# A nanobody against a Bacteroidota signal transducing protein

The surface covered by this nanobody joined a helix, bearing both greasy and acidic side chains, to a loop at the end of the target chain. The target was a signal transducing protein from Bacteroidota, or possibly one domain of it. All structures and binding effects described here came from computation, not from experiment.

Target sequence: MRDWQSVFKDNREYRALIVKEVLEDLDMQPVIVNKKVSAYGFGNFEIFVAPDQVIRAIKIIKEEIKFE

Starting nanobody: QVQLQESGGGLVQAGGSLRLSCAASGHTFSILSMGWFRQAPGKEREFVGAIRWSGGSTSYADSVKDRFTISRDNAKNTVYLEMNNLKPEDTAVYYCAALLRLGGSPSGTLYFIYWGQGTQVTVSS

Backbone model:
Amino acid sequence: MRDWQSVFKDNREYRALIVKEVLEDLDMQPVIVNKKVSAYGFGNFEIFVAPDQVIRAIKIIKEEIKFE
Amino acid sequence: QVQLQESGGGLVQAGGSLRLSCAASGHTFSILSMGWFRQAPGKEREFVGAIRWSGGSTSYADSVKDRFTISRDNAKNTVYLEMNNLKPEDTAVYYCAALLRLGGSPSGTLYFIYWGQGTQVTVSS
Repeated sequence: MRDWQSVFKDNREYRALIVKEVLEDLDMQPVIVNKKVSAYGFGNFEIFVAPDQVIRAIKIIKEEIKFE
Repeated sequence: QVQLQESGGGLVQAGGSLRLSCAASGHTFSILSMGWFRQAPGKEREFVGAIRWSGGSTSYADSVKDRFTISRDNAKNTVYLEMNNLKPEDTAVYYCAALLRLGGSPSGTLYFIYWGQGTQVTVSS
């Protein structure tokens, strides 16, 4: 059973999509999950990765991505 | 400096078609992917679709799957959005986006997103 962990969350979809694309470019398997409550729009988009990719993903997101 | 030049928007009847294009220009970048987002009045900007520059794999939002096709011309650094069977709910400003890899900093490679100015697509019923 996979124990995937959230490495990024933001209420803006485009930022989550950028993270997903960058992590895929680096040969990871990110999964984007929409956790917004549909009635009110509260919540975030989140990126999950496999446990062995968590530390590297967090570092990449923190240090290598400029969202503008 | 990178610039994105969009074209092809306009007014079209429901069931009709439009083709958008977006050319990226500038120096010292590598394109990872290009794609399209859209924003209707009073709504959040939503993903439409994208194409990876290497290999050409595409992804689409569920709402446009089977109706929209993304293609690219690598020689021209241009992405296209072919929109078919258009519906009034497709009415929005369509934004080109380019995800770029930039190098040369002391800390290494940076990934950066560039946005076009947007082009209006209006679908009348």

Numbering is sequential along each chain and follows no antibody scheme. On the target, the helical part of the site ran from E13 to L26, and the loop from E64 to E68. The binder's CDR3 reached both parts, while CDR1, CDR2 and the framework met the helix. Each round edited the running best and was compared with it.

## Round 1: S33D

With S33D in CDR1, predicted affinity fell sharply. The serine had only grazed target E21, and the variant could not be placed reliably. Setting one acid beside another plausibly caused repulsion.

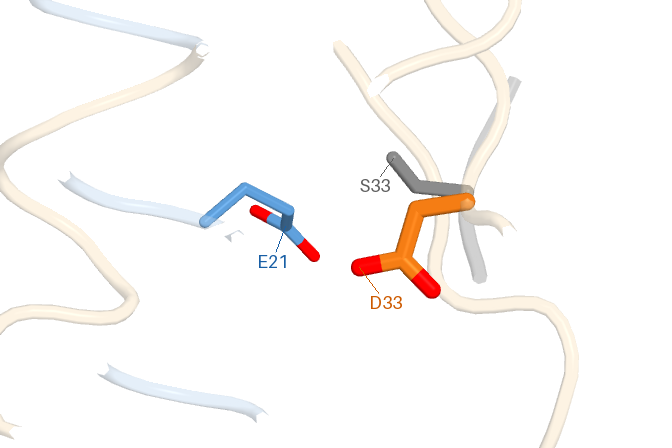
S33D near target E21, with the variant overlaid on the earlier pose, the old side chain gray, the new one orange and the target blue. Dashes in these pictures mark polar contacts in a single prediction; the text goes by what most predictions agree on, which may be fewer bonds.

## Round 2: L32K/S33N/L99I

Predicted affinity fell with L32K/S33N/L99I. In CDR1, L32 had rested on target D25 and S33 had brushed E21, while L99 in CDR3 had lain against I18, E21 and V22. No dependable pose emerged, and the loss could not be assigned to one edit.

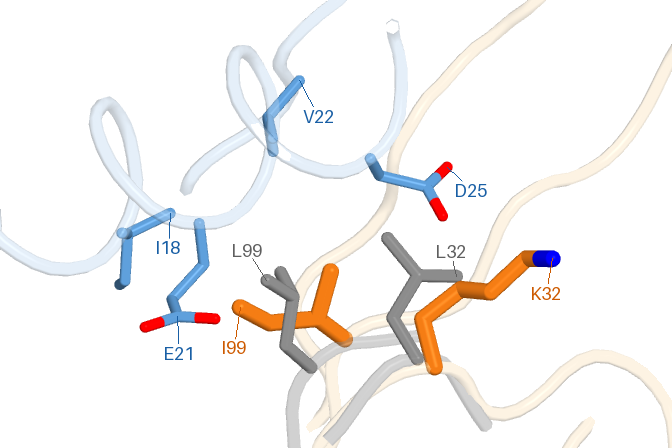
L99I and L32K with target I18, E21, V22 and D25.

## Round 3: F112K

F112K in CDR3 raised predicted affinity and entered the running best. Both side chains lay against target K66, so the contacts did not explain the gain. A positive charge may have suited the acidic surroundings, including target E68, though no salt bridge was seen.

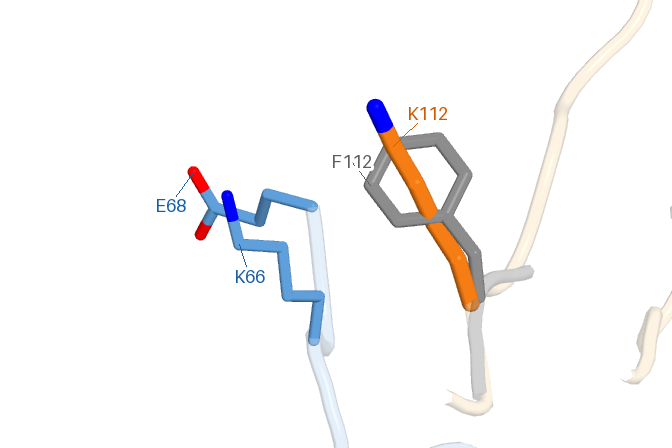
F112K with target K66 and E68.

## Round 4: L32V

Predicted affinity rose with L32V in CDR1, and the edit was carried forward. Valine leaned on target D25 just as leucine had. Perhaps the shorter side chain fitted more easily beside the acid, but the contact itself offered no explanation.

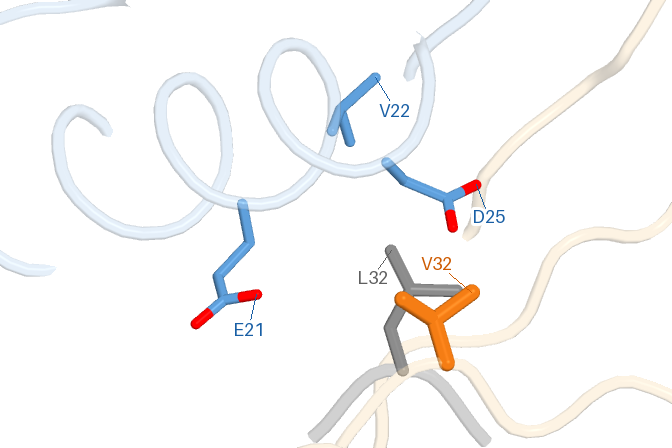
L32V with target E21, V22 and D25.

## Round 5: S107T

S107T in CDR3 left predicted affinity about level and was not kept. Serine had skimmed target E63 and E64, and threonine skimmed K59 and E64. At this fringe of the interface, an extra methyl group apparently had little to grip.

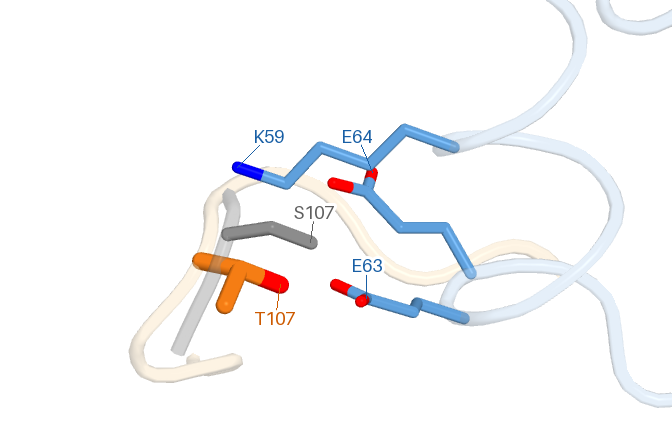
S107T with target K59, E63 and E64.

## Round 6: L99V/R101S/L110F

The CDR3 combination L99V/R101S/L110F brought a steep fall in predicted affinity. In the running best, L99 sat on target E21 and V22, R101 formed a salt bridge with D25, and L110 lay along E64 and K66. The variant had no trustworthy pose. Serine could not replace that charge pair, but the other edits may also have contributed.

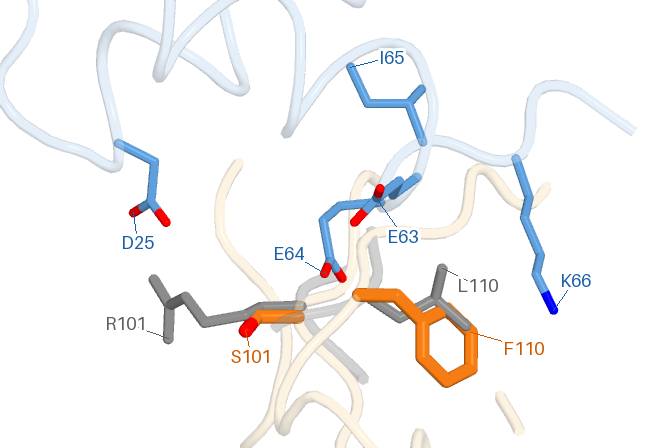
L110F and R101S with target D25 and E63 through K66.

## Round 7: R101K/G108N/K112L

Predicted affinity hardly moved with R101K/G108N/K112L, all in CDR3, so the running best stood. Lysine preserved the salt bridge to target D25, and leucine still lay on K66. Asparagine gave up glycine's faint touch on E64. Either positive residue seemed workable at binder position 101, although opposing effects could have cancelled.

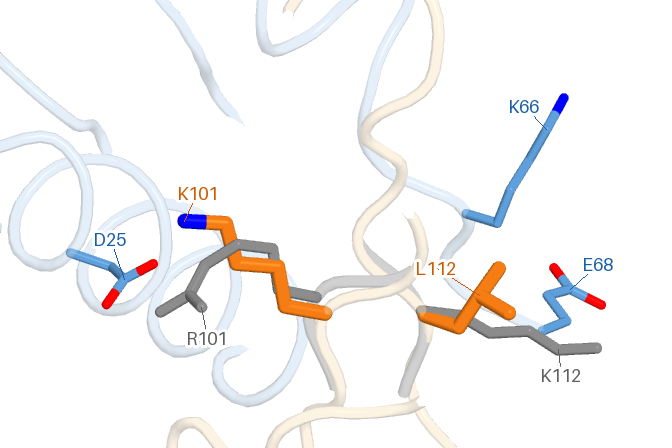
K112L and R101K with target D25, K66 and E68.

## Round 8: R52I

R52I in CDR2 lowered predicted affinity. Arginine had formed salt bridges with target E21 and E24, whereas isoleucine merely rested on E21. Binder S33 gained a hydrogen bond to E21, which apparently could not make up for the lost charge pairing.

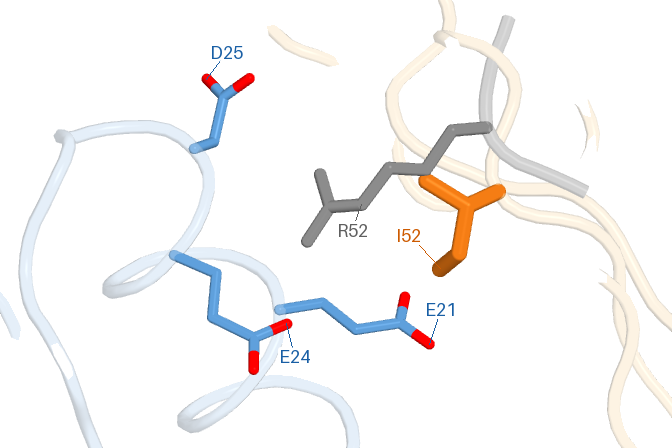
R52I with target E21, E24 and D25.

## Round 9: S107D

With S107D in CDR3, predicted affinity held roughly steady, and serine stayed. Its light touch on target E63 and E64 gave way to no lasting contact. The aspartate probably sat far enough from those acids to escape much repulsion.

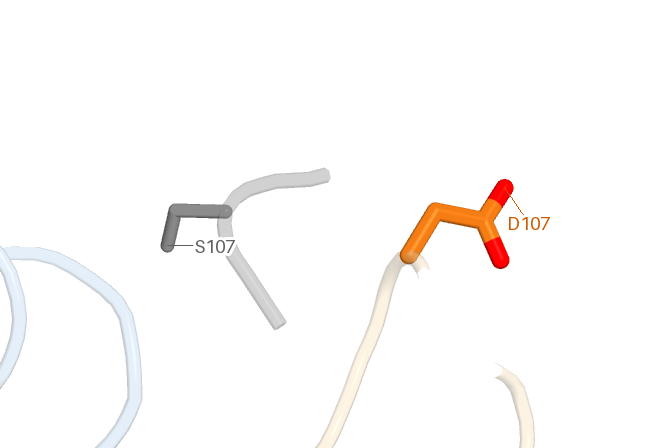
S107D, with the old binder overlaid on the new pose and no target residue near enough to draw.

## Round 10: G55S/G104S/L110Y

G55S/G104S/L110Y produced a rise in predicted affinity, and all three edits joined the running best. Neither position 55 in CDR2 nor 104 in CDR3 held a steady target contact, before or after. Y110 lay on target E64 and K66 as leucine had. Elsewhere, binder R52 came near the like charge of target K20, and I113 lost a backbone hydrogen bond to K66.

Tyrosine may have offered a broader face, or the serines may have steadied their loops, but no edit was tested alone.

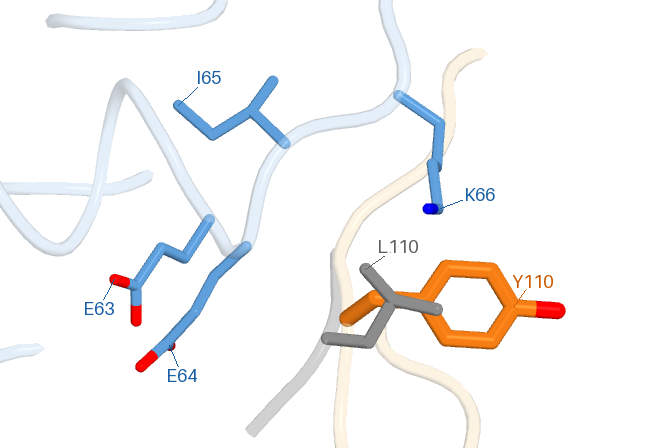
L110Y with target E63, E64, I65 and K66.

## Round 11: R52K

R52K made little difference to predicted affinity and was not adopted. Arginine had lain against target E24 in a salt bridge, close to K20, while lysine paired with both E21 and E24. Binder S33 also settled on E21, binder E44 paired with target K36, and I113 regained its backbone bond to K66. The extra contacts brought no clear benefit, and keeping the positive charge seemed to be what counted.

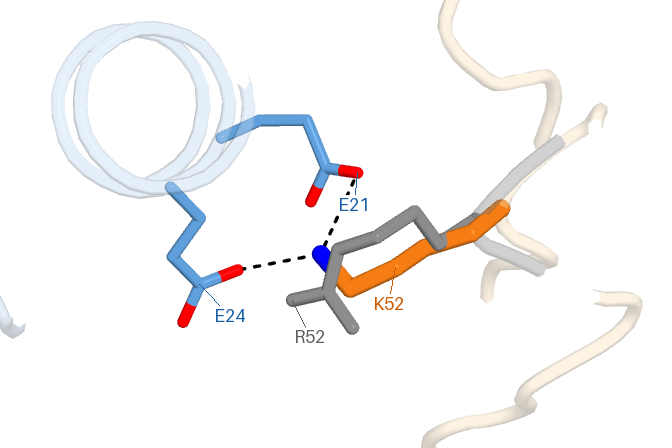
R52K with target E21 and E24.

## Round 12: R52S

Predicted affinity fell heavily with R52S. The salt bridge and packing against target E24 vanished, and serine made no stable contact. It presumably lacked both the reach and the charge for this acidic patch.

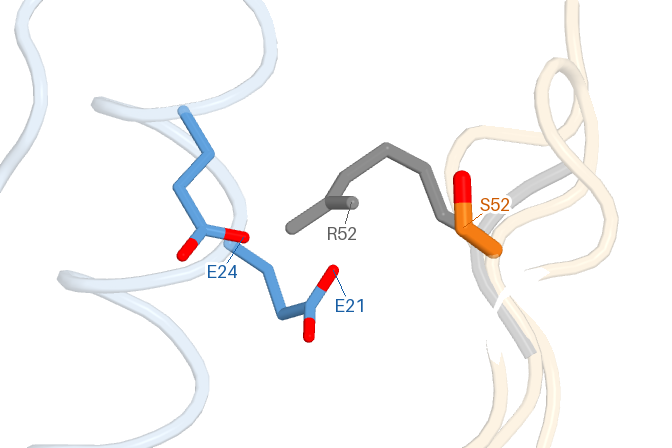
R52S with target E21 and E24.

## Round 13: R52Y

A large fall in predicted affinity followed R52Y. Tyrosine lay against target E21 and hydrogen-bonded to E24, while binder S33 gained a hydrogen bond to E21. Reaching the glutamates was apparently not enough when a neutral side chain replaced the salt bridge.

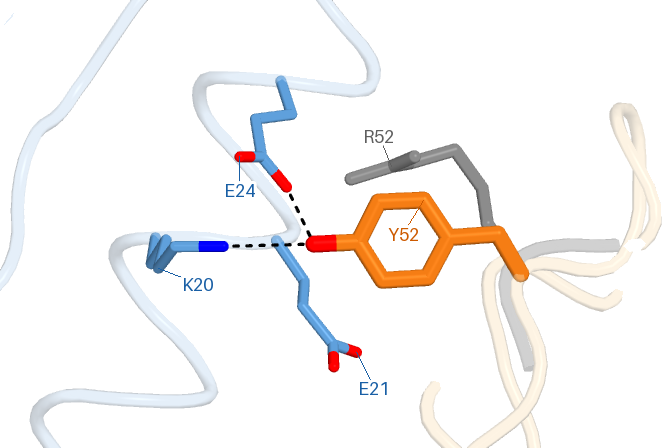
R52Y with target K20, E21 and E24.

## Round 14: S33K/S104G/Y110L

S33K/S104G/Y110L sent predicted affinity far down. K33 turned serine's slight touch on target E21 into packing and a salt bridge. Position 104 stayed clear of the target, L110 kept the contacts with E64 and K66, and I113 recovered its backbone bond to K66.

The contacts did not account for the fall. Lysine may have crowded binder R52, but undoing two edits from round 10 could also have been costly.

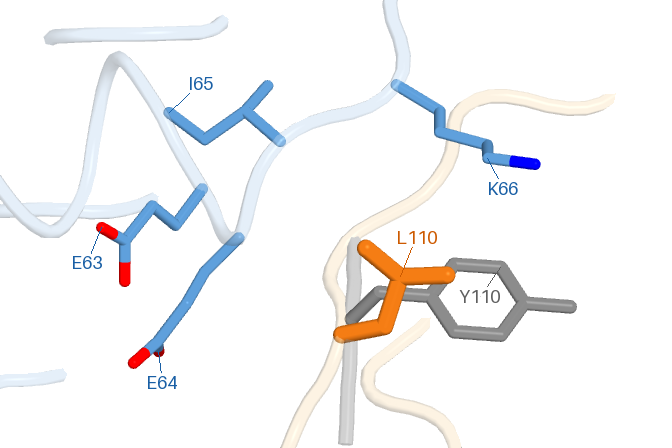
Y110L with target E63, E64, I65 and K66.

## Round 15: R52F/T109A/K112R

Under R52F/T109A/K112R, predicted affinity fell a long way. Phenylalanine lost the salt bridge to target E24 and only brushed E21 and D25. In CDR3, A109 grazed E64 as threonine had, and R112 still lay on K66, now with like charges close together. Hydrogen bonds appeared from binder S33 to E21 and between the backbones of I113 and K66. Earlier rounds made the lost charge at 52 a likely cause, though it was not isolated here.

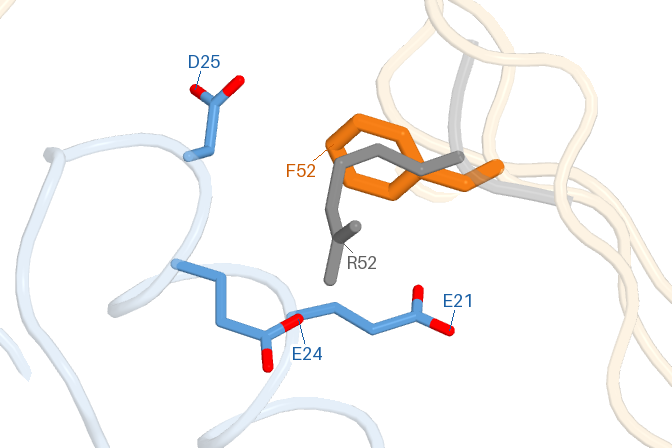
R52F with target E21, E24 and D25.

## Round 16: L99I/R101G/Y111I

L99I/R101G/Y111I in CDR3 caused a deep fall in predicted affinity, and the variant's pose was uncertain. L99 had covered target E21 and V22, and R101 had paired with D25. Y111 had nestled against V22, D25 and L26, hydrogen-bonding to D25 while its backbone bonded to those of E64 and K66. With so much disturbed at once, no single edit could be blamed.

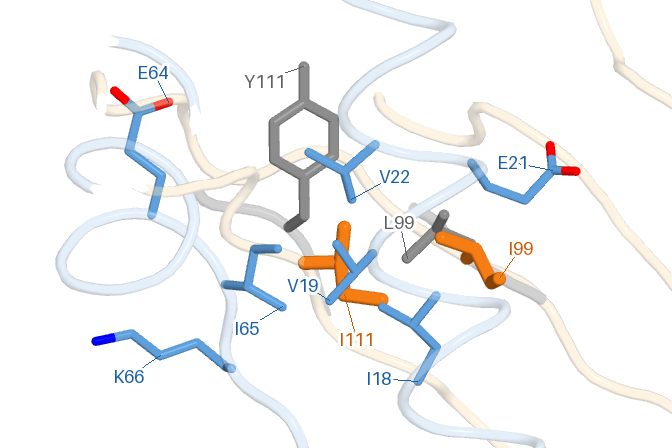
Y111I and L99I near target I18, E21, V22 and E64 through K66, with the variant overlaid on the earlier pose.

## Round 17: Y111H

Predicted affinity fell markedly with Y111H alone. Histidine retained the hydrogen bond to target D25, the backbone bonds to E64 and K66, and the contacts with V22 and L26, losing only the packing on D25. The smaller, more polar ring probably filled this partly greasy site less well.

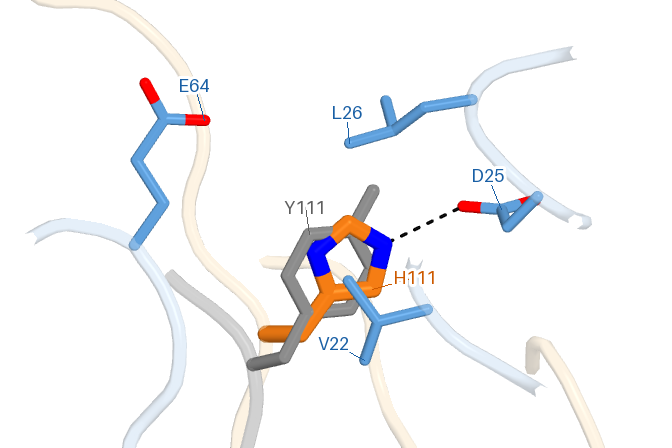
Y111H with target V22, D25, L26 and E64.

## Round 18: K112I

K112I in CDR3 brought predicted affinity down. Isoleucine still rested on target K66, and binder I113 regained its backbone bond there, so the contacts left the loss unexplained. This result and round 3 both favored lysine, although leucine was tolerated alongside other edits in round 7, so charge may not have been the whole story.

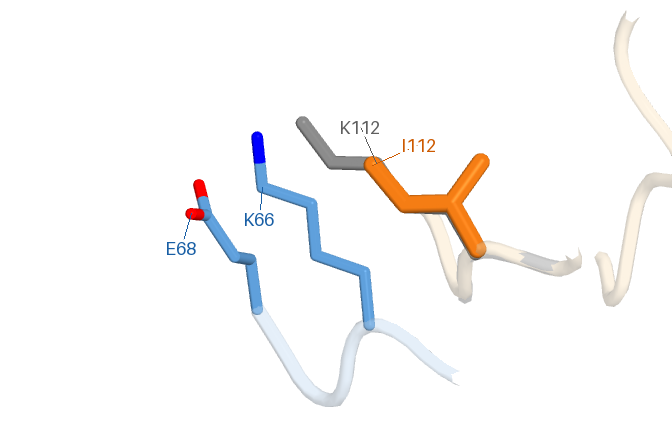
K112I with target K66 and E68.

## Round 19: I113M

I113M in CDR3 left predicted affinity essentially unchanged and was set aside. Both residues lay against target I18, suggesting that either greasy side chain could cover it.

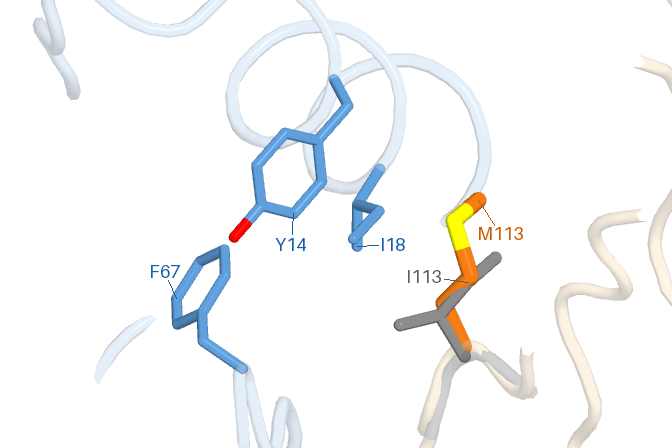
I113M with target Y14, I18 and F67.

## The final design and what the target favors

The best design overall came from round 10 and carried L32V/G55S/G104S/L110Y/F112K. Its predicted affinity was far above that of the start, and its modelled interface was moderately confident.

Final nanobody: QVQLQESGGGLVQAGGSLRLSCAASGHTFSIVSMGWFRQAPGKEREFVGAIRWSSGSTSYADSVKDRFTISRDNAKNTVYLEMNNLKPEDTAVYYCAALLRLGSSPSGTYYKIYWGQGTQVTVSS

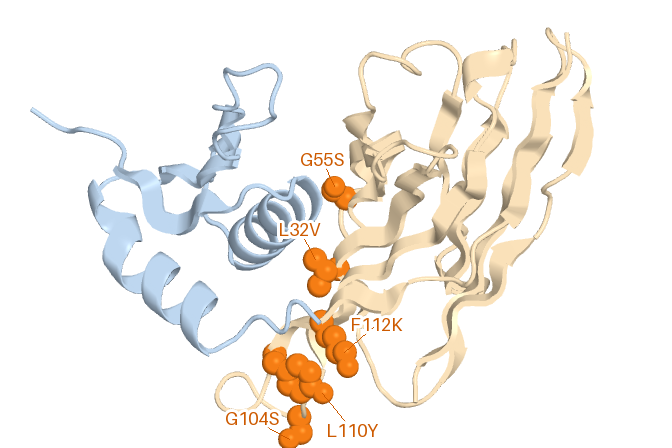
The final complex, with the target pale blue, the binder pale orange and side chains that differ from the start as orange spheres.

The predictions favored positive side chains facing the acids of the target helix. Binder position 52 needed arginine or lysine for target E24, and position 101 paired with D25 in every design that held up. Tyrosine was preferred at 111, where it linked the helix to the target's terminal loop.

Nonpolar binder residues covered more of the helix: L99 on target V22 and E21, isoleucine or methionine at 113 on I18, and framework F37, F47 and W115 on Y14 and L17. The framework contacts went untested, and L99 was never edited alone. Valine was favored at binder position 32 and lysine at 112, while Y110 earned support only together with S55 and S104. Position 107 tolerated both substitutions tried.

The predictions argued against an acid at binder position 33, a neutral residue at 52, histidine at 111 and isoleucine at 112. They also cautioned against judging a design by its added contacts, since new hydrogen bonds or salt bridges repeatedly appeared without any rise in predicted affinity.